# A nanobody against a Floccifex homing endonuclease

The target was a LAGLIDADG homing endonuclease from Floccifex, or possibly one domain of it. The site in question combined helical surface with neighbouring loops.

Target sequence: MEFAQTKEILNDLLFQYNGNGDTKPGILKVTEAMGGCFYLTYQNEKGKQNIKIDPSQFTCKGTLAKYILNLVF

Starting nanobody: QVQLVESGGGLVQAGGSLRLSCAASGFTSSYVFFHWYRQAPGKEREWVAAILSPKGTTHYADSVKGRFTISRDNAKNTVYLQMNSLKPEDTAVYYCNVLIFPGDEDYSKYWGQGTQVTVSS

Co-folded model of the target and the binder:
């Protein structure tokens, strides 16, 4: 996927499923990384997590969204 | 047209139980993420529970663990929230939310209109 498209989806999921780092699961923030990648900070049952999102690893919006929401919930 | 209809809300005394239903229609995908959220007056919307299909994996907010159970009837395309040992703090409008993945190319998000739960002390 393109960088701009990936950014749009990550920000849409952040807006819809925002978390609270102390108490509720969800996405906490999205930051741009070097090499056209992103860092996604989220909270799930295991606590606060950080992962790198590489747009080149995803071909479709649905695949990216599934991957992220399976991590968060 | 996808529709989510919540029902089963009402007034109950503390310590009581209610079962909420979310009837989903207008789609045929088996890959769906159902959520319950709630919003009390003057507060931010709070995530409560999730059930993820097709695996059937369930997740709960700490504030409801051990008291609430989410389940799904795939044949009826209906999600339930069994709420036991209710507290006044559980008073809120409860919303059903679904993410639907008809394939890998896109996803769609839907919200119900909500059902009121009132727990009296």
């Amino acid at each position: 996927m393109e960088f701009a498209q990936t950014k749009e989806i990550l920000n849409d999921l952040l807006f819809q499923y925002n978390g609270n780092g102390d108490t509720k699961p969800g996405i906490l923030k999205v930051t741009e990384a070097m090499g056209g990648c992103f860092y996604l900070t989220y909270q799930n049952e295991k606590g606060k997590q950080n992962i790198k999102i590489d747009p080149s690893q995803f071909t479709c919006k649905g695949t990216l969204a599934k991957y992220i929401l399976n991590l968060v919930f | 047209q996808v529709q989510l209809v919540e029902s089963g809300g009402g007034l109950v005394q503390a310590g009581g139980s209610l079962r909420l239903s979310c009837a989903a229609s207008g789609f045929t995908s088996s890959y769906v993420f159902f959520h319950w959220y709630r919003q009390a007056p003057g507060k931010e919307r709070e995530w409560v529970a999730a059930i993820l299909s097709p695996k059937g994996t369930t997740h709960y907010a700490d504030s409801v663990k051990g008291r609430f159970t989410i389940s799904r009837d795939n044949a009826k395309n209906t999600v339930y929230l069994q709420m036991n040992s209710l507290k006044p703090e559980d008073t809120a409008v409860y919303y059903c939310n679904v993410l639907i993945f008809p394939g890998d190319e896109d996803y769609s998000k839907y919200w119900g209109q909500g059902t009121q739960v009132t727990v009296s002390s």

Nanobody residues are numbered sequentially along the chain, not by an antibody scheme. Every structure, and every verdict on whether binding rose, fell or held, was computed rather than measured. Each mutant was built on, and compared with, the best design up to that point, called the working design.

## The nanobody's CDR loops

Per the model, His59Arg/Leu99Gly, in CDR2 and CDR3, probably impaired recognition of the target. Neither the starting nanobody nor this mutant docked convincingly, so no contact could explain the difference.

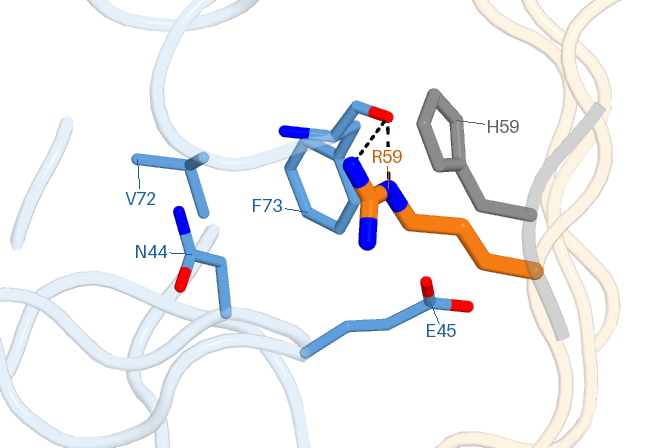
His59Arg near target Asn44, Glu45, Val72 and Phe73, with the old side chain in gray, the new one in orange and target residues in blue. The close-ups each come from a single predicted structure, whose polar contacts are dashed; only those that persist from model to model count as bonds in the text.

Asp104Glu/Tyr107Pro, both in CDR3, also appeared to weaken binding in the model. It lengthened an acid and traded an aromatic ring for a backbone-constraining proline, but the placement remained too uncertain to interpret.

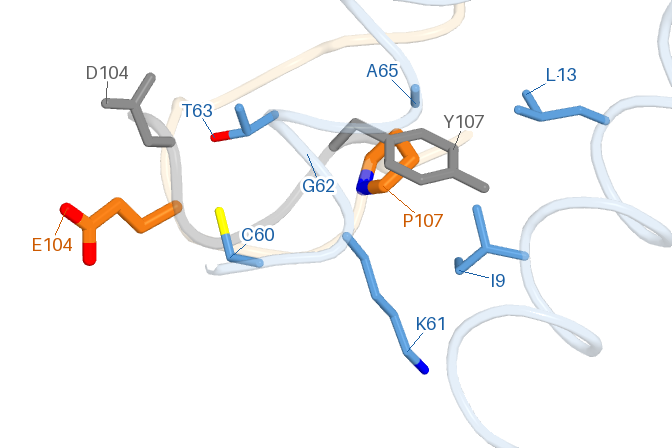
Asp104Glu and Tyr107Pro with target Ile9, Leu13, Cys60 to Thr63 and Ala65.

With Leu99Gly alone, predicted binding went down. There was still no reliable complex, but removing this hydrophobic side chain was evidently unfavourable by itself.

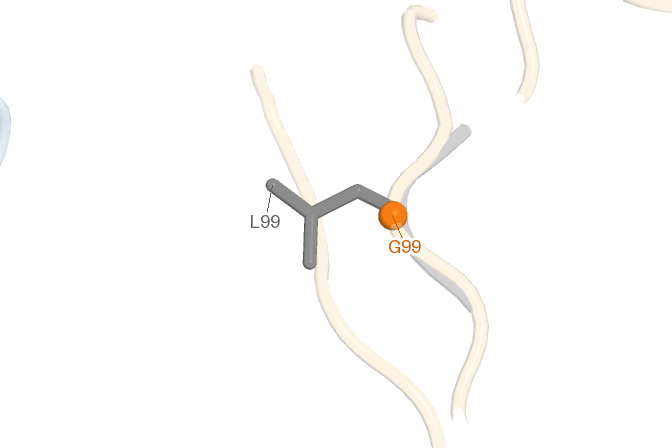
Leu99Gly, with the old binder laid onto the new pose and no target residue close enough to draw.

Phe33Val/Gly103Asn, in CDR1 and CDR3, probably left predicted recognition about where it was. The docking stayed unresolved, and the starting sequence remained the working design.

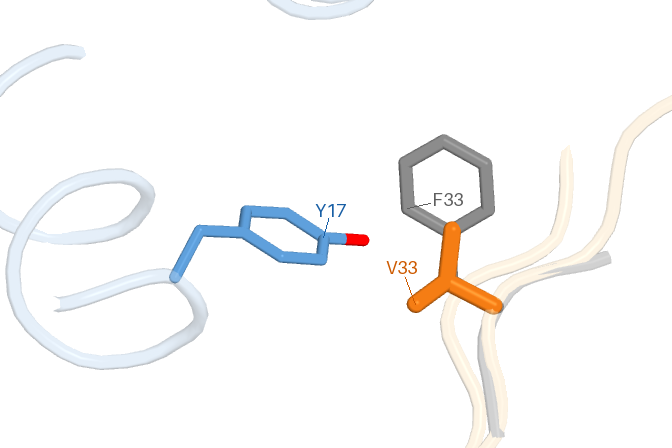
Phe33Val near target Tyr17, with the old binder laid onto the new pose.

Ser30Asp/Phe33Leu, both in CDR1, appeared to enhance modelled binding greatly and became the working design. A defined complex emerged, with nanobody Leu33 nestled against target Tyr17, Leu69 and Phe73, while Asp30 made no consistent contact. I suspect leucine fitted this hydrophobic patch better than a rigid ring or a short valine, although neither mutation was tested alone.

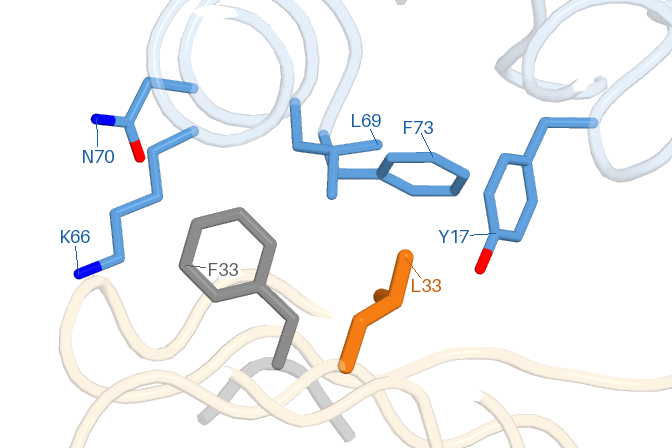
Phe33Leu with target Tyr17, Lys66, Leu69, Asn70 and Phe73.

## Along the target helix from Lys61 to Asn70

Predicted binding fell with Phe101Trp in CDR3. The phenylalanine had lain across target Gly62, Ala65, Lys66 and Leu69, and tryptophan kept all but Lys66. Elsewhere, nanobody Lys109 gained a hydrogen bond to target Gln16, and nanobody Asp62 was no longer close to the like-charged target Asp22. Neither offset the loss, so the indole may have been too bulky to sit well against the helix.

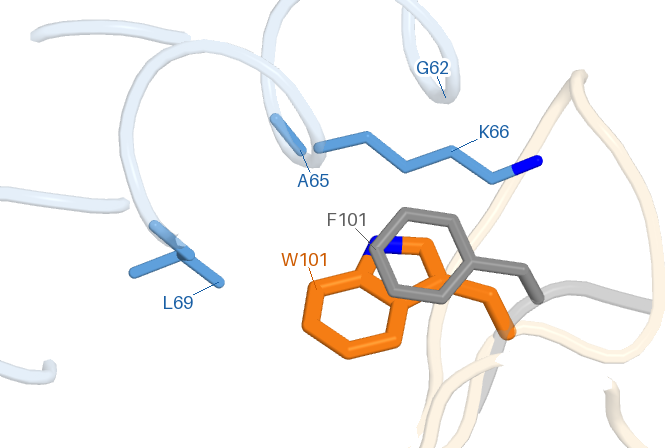
Phe101Trp with target Gly62, Ala65, Lys66 and Leu69.

Per the model, Asp104Asn/Glu105Gln, which neutralised neighbouring CDR3 acids, probably impaired recognition. Asp104 had formed a salt bridge with target Lys66, whereas asparagine only grazed the area. Gln105 still lay against target Cys60 but lacked the glutamate's main-chain hydrogen bond to Gly62. Nanobody Asp62 also lost its hydrogen bond to target Thr23, along with its proximity to Asp22, so no single cause could be assigned.

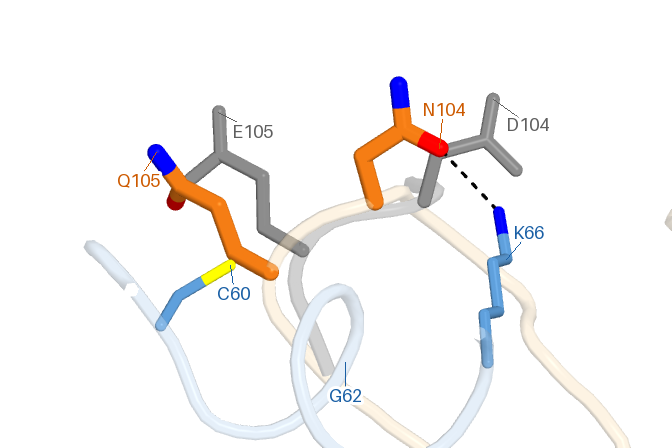
Asp104Asn and Glu105Gln with target Cys60, Gly62 and Lys66.

Tyr31Phe/Lys109Ser, in CDR1 and CDR3, appeared to improve computed binding and was carried forward. Phe31 gave up the tyrosine's hydrogen bonds to target Asn70, but still touched Lys66 and Asn70 and now reached Leu69. Ser109 gave up the lysine's salt bridge to target Asp12 and only brushed Gln16, while nanobody Tyr107 settled against Asp12. The added packing may have outweighed polar contacts that, when exposed to water, often contribute little.

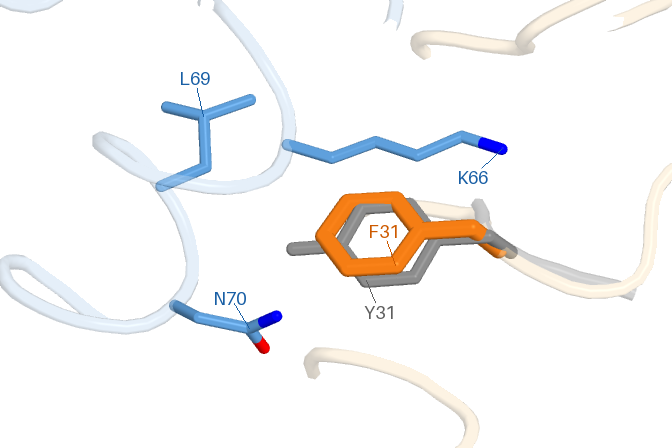
Tyr31Phe with target Lys66, Leu69 and Asn70.

With Phe31Met/Glu105Asp, predicted binding stayed put, and the working design was kept. Methionine held on to target Lys66 and Asn70 but missed Leu69, as did nanobody Phe101, and the shorter Asp105 no longer rested firmly on Cys60. A new salt bridge between nanobody Asp30 and target Lys66 may have compensated.

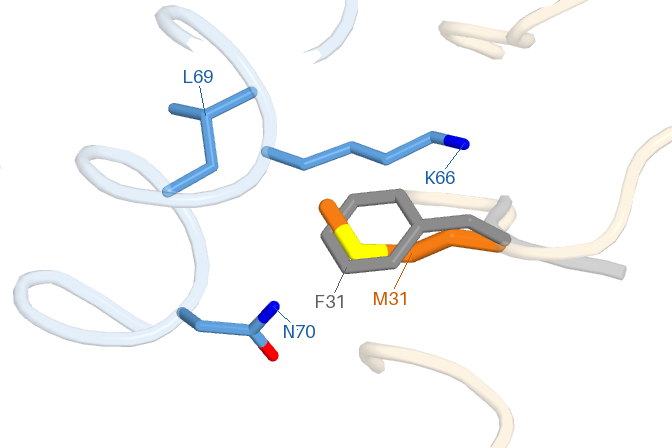
Phe31Met with target Lys66, Leu69 and Asn70.

Phe101Ile probably enhanced recognition, according to the model, and became the working design. Isoleucine covered target Gly62, Ala65 and Lys66 but left Leu69, which nanobody Leu99 now contacted. Nanobody Glu105 gained a main-chain hydrogen bond to target Lys61, although contacts of Phe31 with Asn70, Glu105 with Cys60 and Asp106 with Lys61 lapsed. Taken with the tryptophan result, this suggested that a compact side chain let CDR3 seat better over the small glycine and alanine.

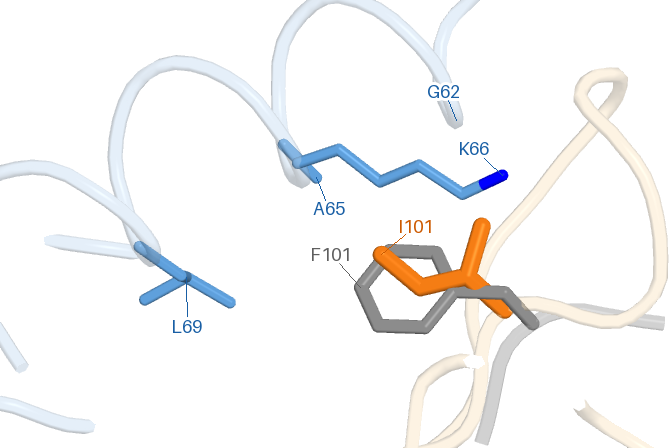
Phe101Ile with target Gly62, Ala65, Lys66 and Leu69.

## CDR3 and the target's N-terminal helix

Tyr107Met appeared to impair modelled binding severely. The tyrosine had contacted target Ile9, Asp12, Leu13 and Ala65 and hydrogen-bonded to Asp12; methionine touched only Asp12 and Leu13. Nanobody Leu99 also left target Leu69, and main-chain bonds from Asp104 to target Thr63 and from Glu105 to Lys61 disappeared, with only scattered packing gained elsewhere. The ring seemed to brace the whole loop against both helices.

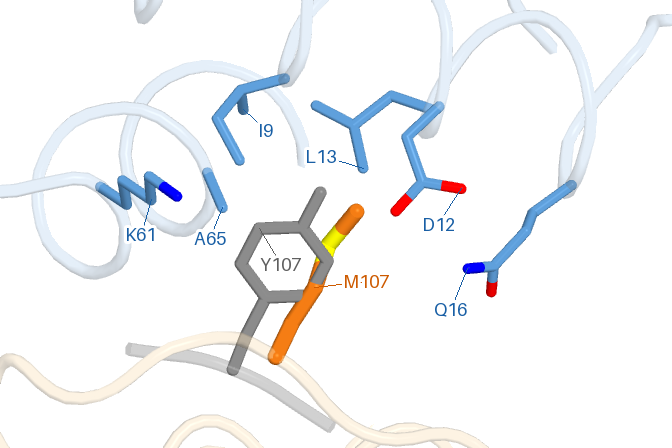
Tyr107Met with target Ile9, Asp12, Leu13, Gln16, Lys61 and Ala65.

Predicted binding went down with Ser109Gly. In the working design the serine now hydrogen-bonded to target Gln16, whereas glycine made no lasting contact. Losing that bond, perhaps together with a floppier backbone, was the likely cost.

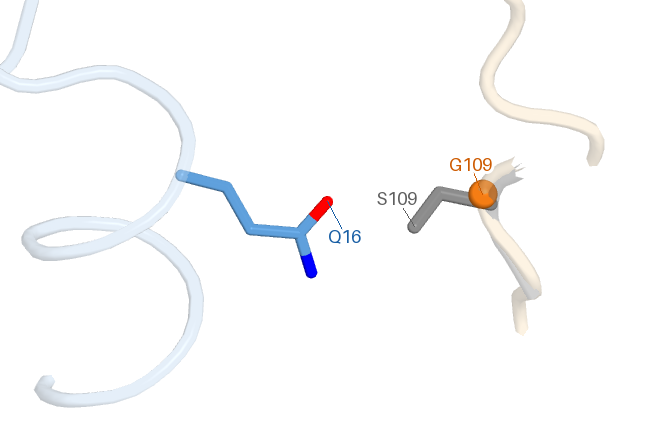
Ser109Gly with target Gln16.

Per the model, Leu99Met/Tyr107Phe probably impaired recognition greatly. Met99 kept target Tyr17 but lost Leu69. Phe107 still lay against Ile9, Leu13 and Ala65, and reached Lys61, but without a hydroxyl it lost Asp12. The main-chain bond between nanobody Glu105 and target Lys61 went too, while Phe31 regained Asn70. Both replacements thus pointed to the tyrosine's hydrogen bond, though here Met99 may have shared the blame.

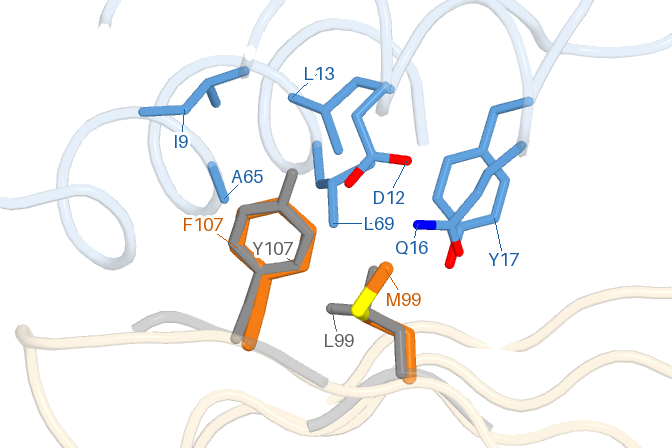
Leu99Met and Tyr107Phe with target Ile9, Asp12, Leu13, Gln16, Tyr17, Ala65 and Leu69.

## The CDR3 turn, CDR2 and the target's loops

Asp104Glu appeared to leave computed binding unaffected and was not adopted. Glutamate lost the salt bridge to target Lys66, but added contact with Cys60 and preserved both the packing against Thr63 and the main-chain bonds to Gly62 and Thr63. The salt bridge therefore seemed dispensable when the backbone stayed in place.

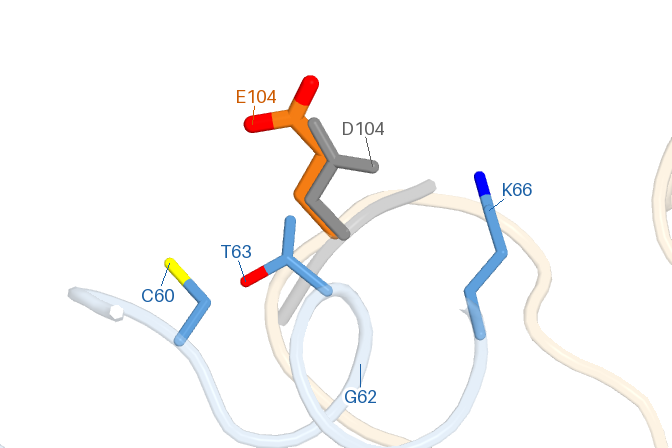
Asp104Glu with target Cys60, Gly62, Thr63 and Lys66.

With Ala50Val/Ser109Lys, predicted binding dropped. Val50 in CDR2 touched target Phe73 as alanine had, but nanobody His59 lost its packing and hydrogen bond with target Glu45, perhaps displaced by the larger side chain. Lys109 restored the salt bridge to target Asp12 and leaned on Gln16 without the serine's hydrogen bond. Either mutation could have been responsible.

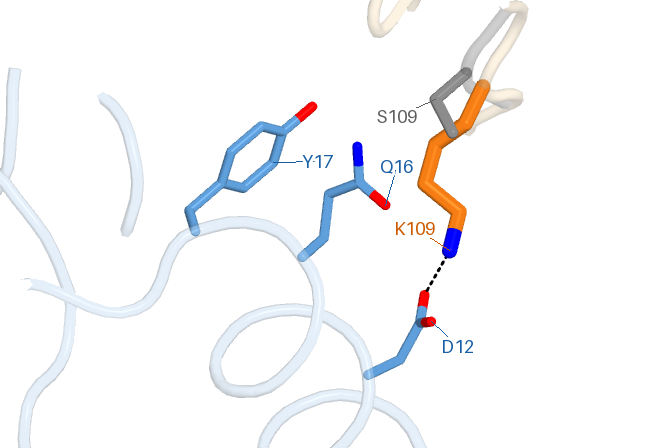
Ser109Lys with target Asp12, Gln16 and Tyr17.

Leu33Lys/Thr57Ile, in CDR1 and CDR2, probably impaired recognition severely, per the model. Leu33 had sat against target Tyr17, Leu69 and Phe73, and Thr57 had hydrogen-bonded to the backbone of Phe73; the mutant could no longer be docked with confidence. Putting a charge into a hydrophobic patch and removing that hydroxyl were both plausible causes.

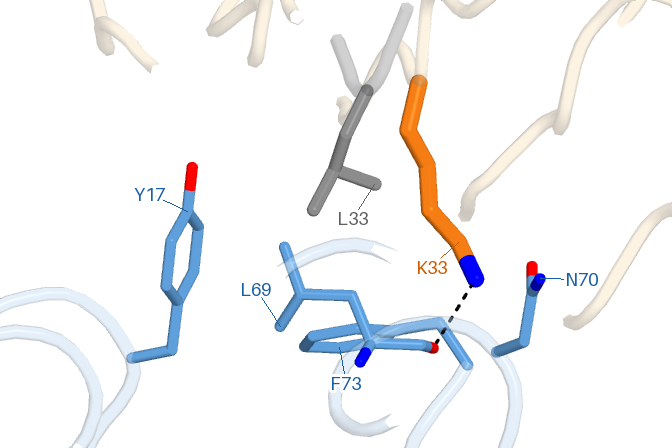
Leu33Lys with target Tyr17, Leu69, Asn70 and Phe73.

## The interface as a whole

The best design carried Ser30Asp/Tyr31Phe/Phe33Leu/Phe101Ile/Lys109Ser. Its interface was modelled with confidence, and its predicted binding far exceeded that of the start.

Final nanobody: QVQLVESGGGLVQAGGSLRLSCAASGFTSDFVLFHWYRQAPGKEREWVAAILSPKGTTHYADSVKGRFTISRDNAKNTVYLQMNSLKPEDTAVYYCNVLIIPGDEDYSSYWGQGTQVTVSS

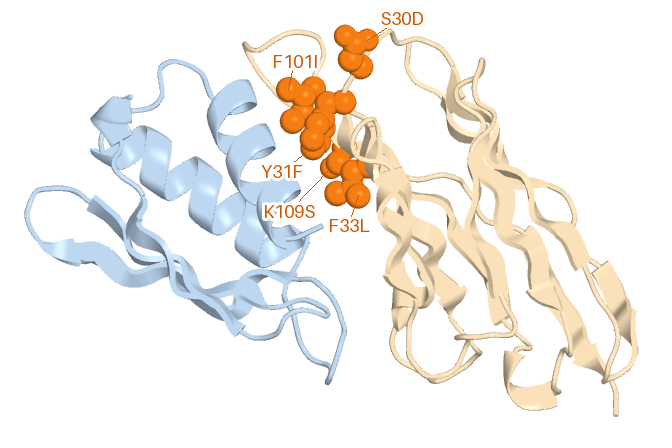
The final complex, with the target in pale blue, the nanobody in pale orange and the side chains that differ from the start as orange spheres.

The predictions favoured hydrophobic cover for target Tyr17, Leu69 and Phe73, supplied by nanobody Leu33 and Leu99, with Phe31 and His35 alongside. CDR2 enclosed Phe73 with Ala50 and Leu52, while Thr57 and His59 hydrogen-bonded to its backbone. Framework Trp47 and Asp62 met the target's Thr23 to Pro25 loop, though they were never varied.

In CDR3, the model preferred a compact isoleucine at 101 over target Gly62 and Ala65, and tyrosine at 107, with its ring against Ile9 and Leu13 and its hydroxyl available to Asp12. It also favoured a small polar serine at 109 facing Gln16, and main-chain pairing of positions 104 and 105 with target Lys61 to Thr63, with either acid tolerated at 104.

The predictions argued against tryptophan at 101, glycine at 99 or 109, and replacing Tyr107. Less firmly, because these came from paired mutations, they disfavoured a charge at 33 and neutralising both CDR3 acids at 104 and 105. Close fit and well-placed hydrogen bonds seemed to matter more to this target than salt bridges.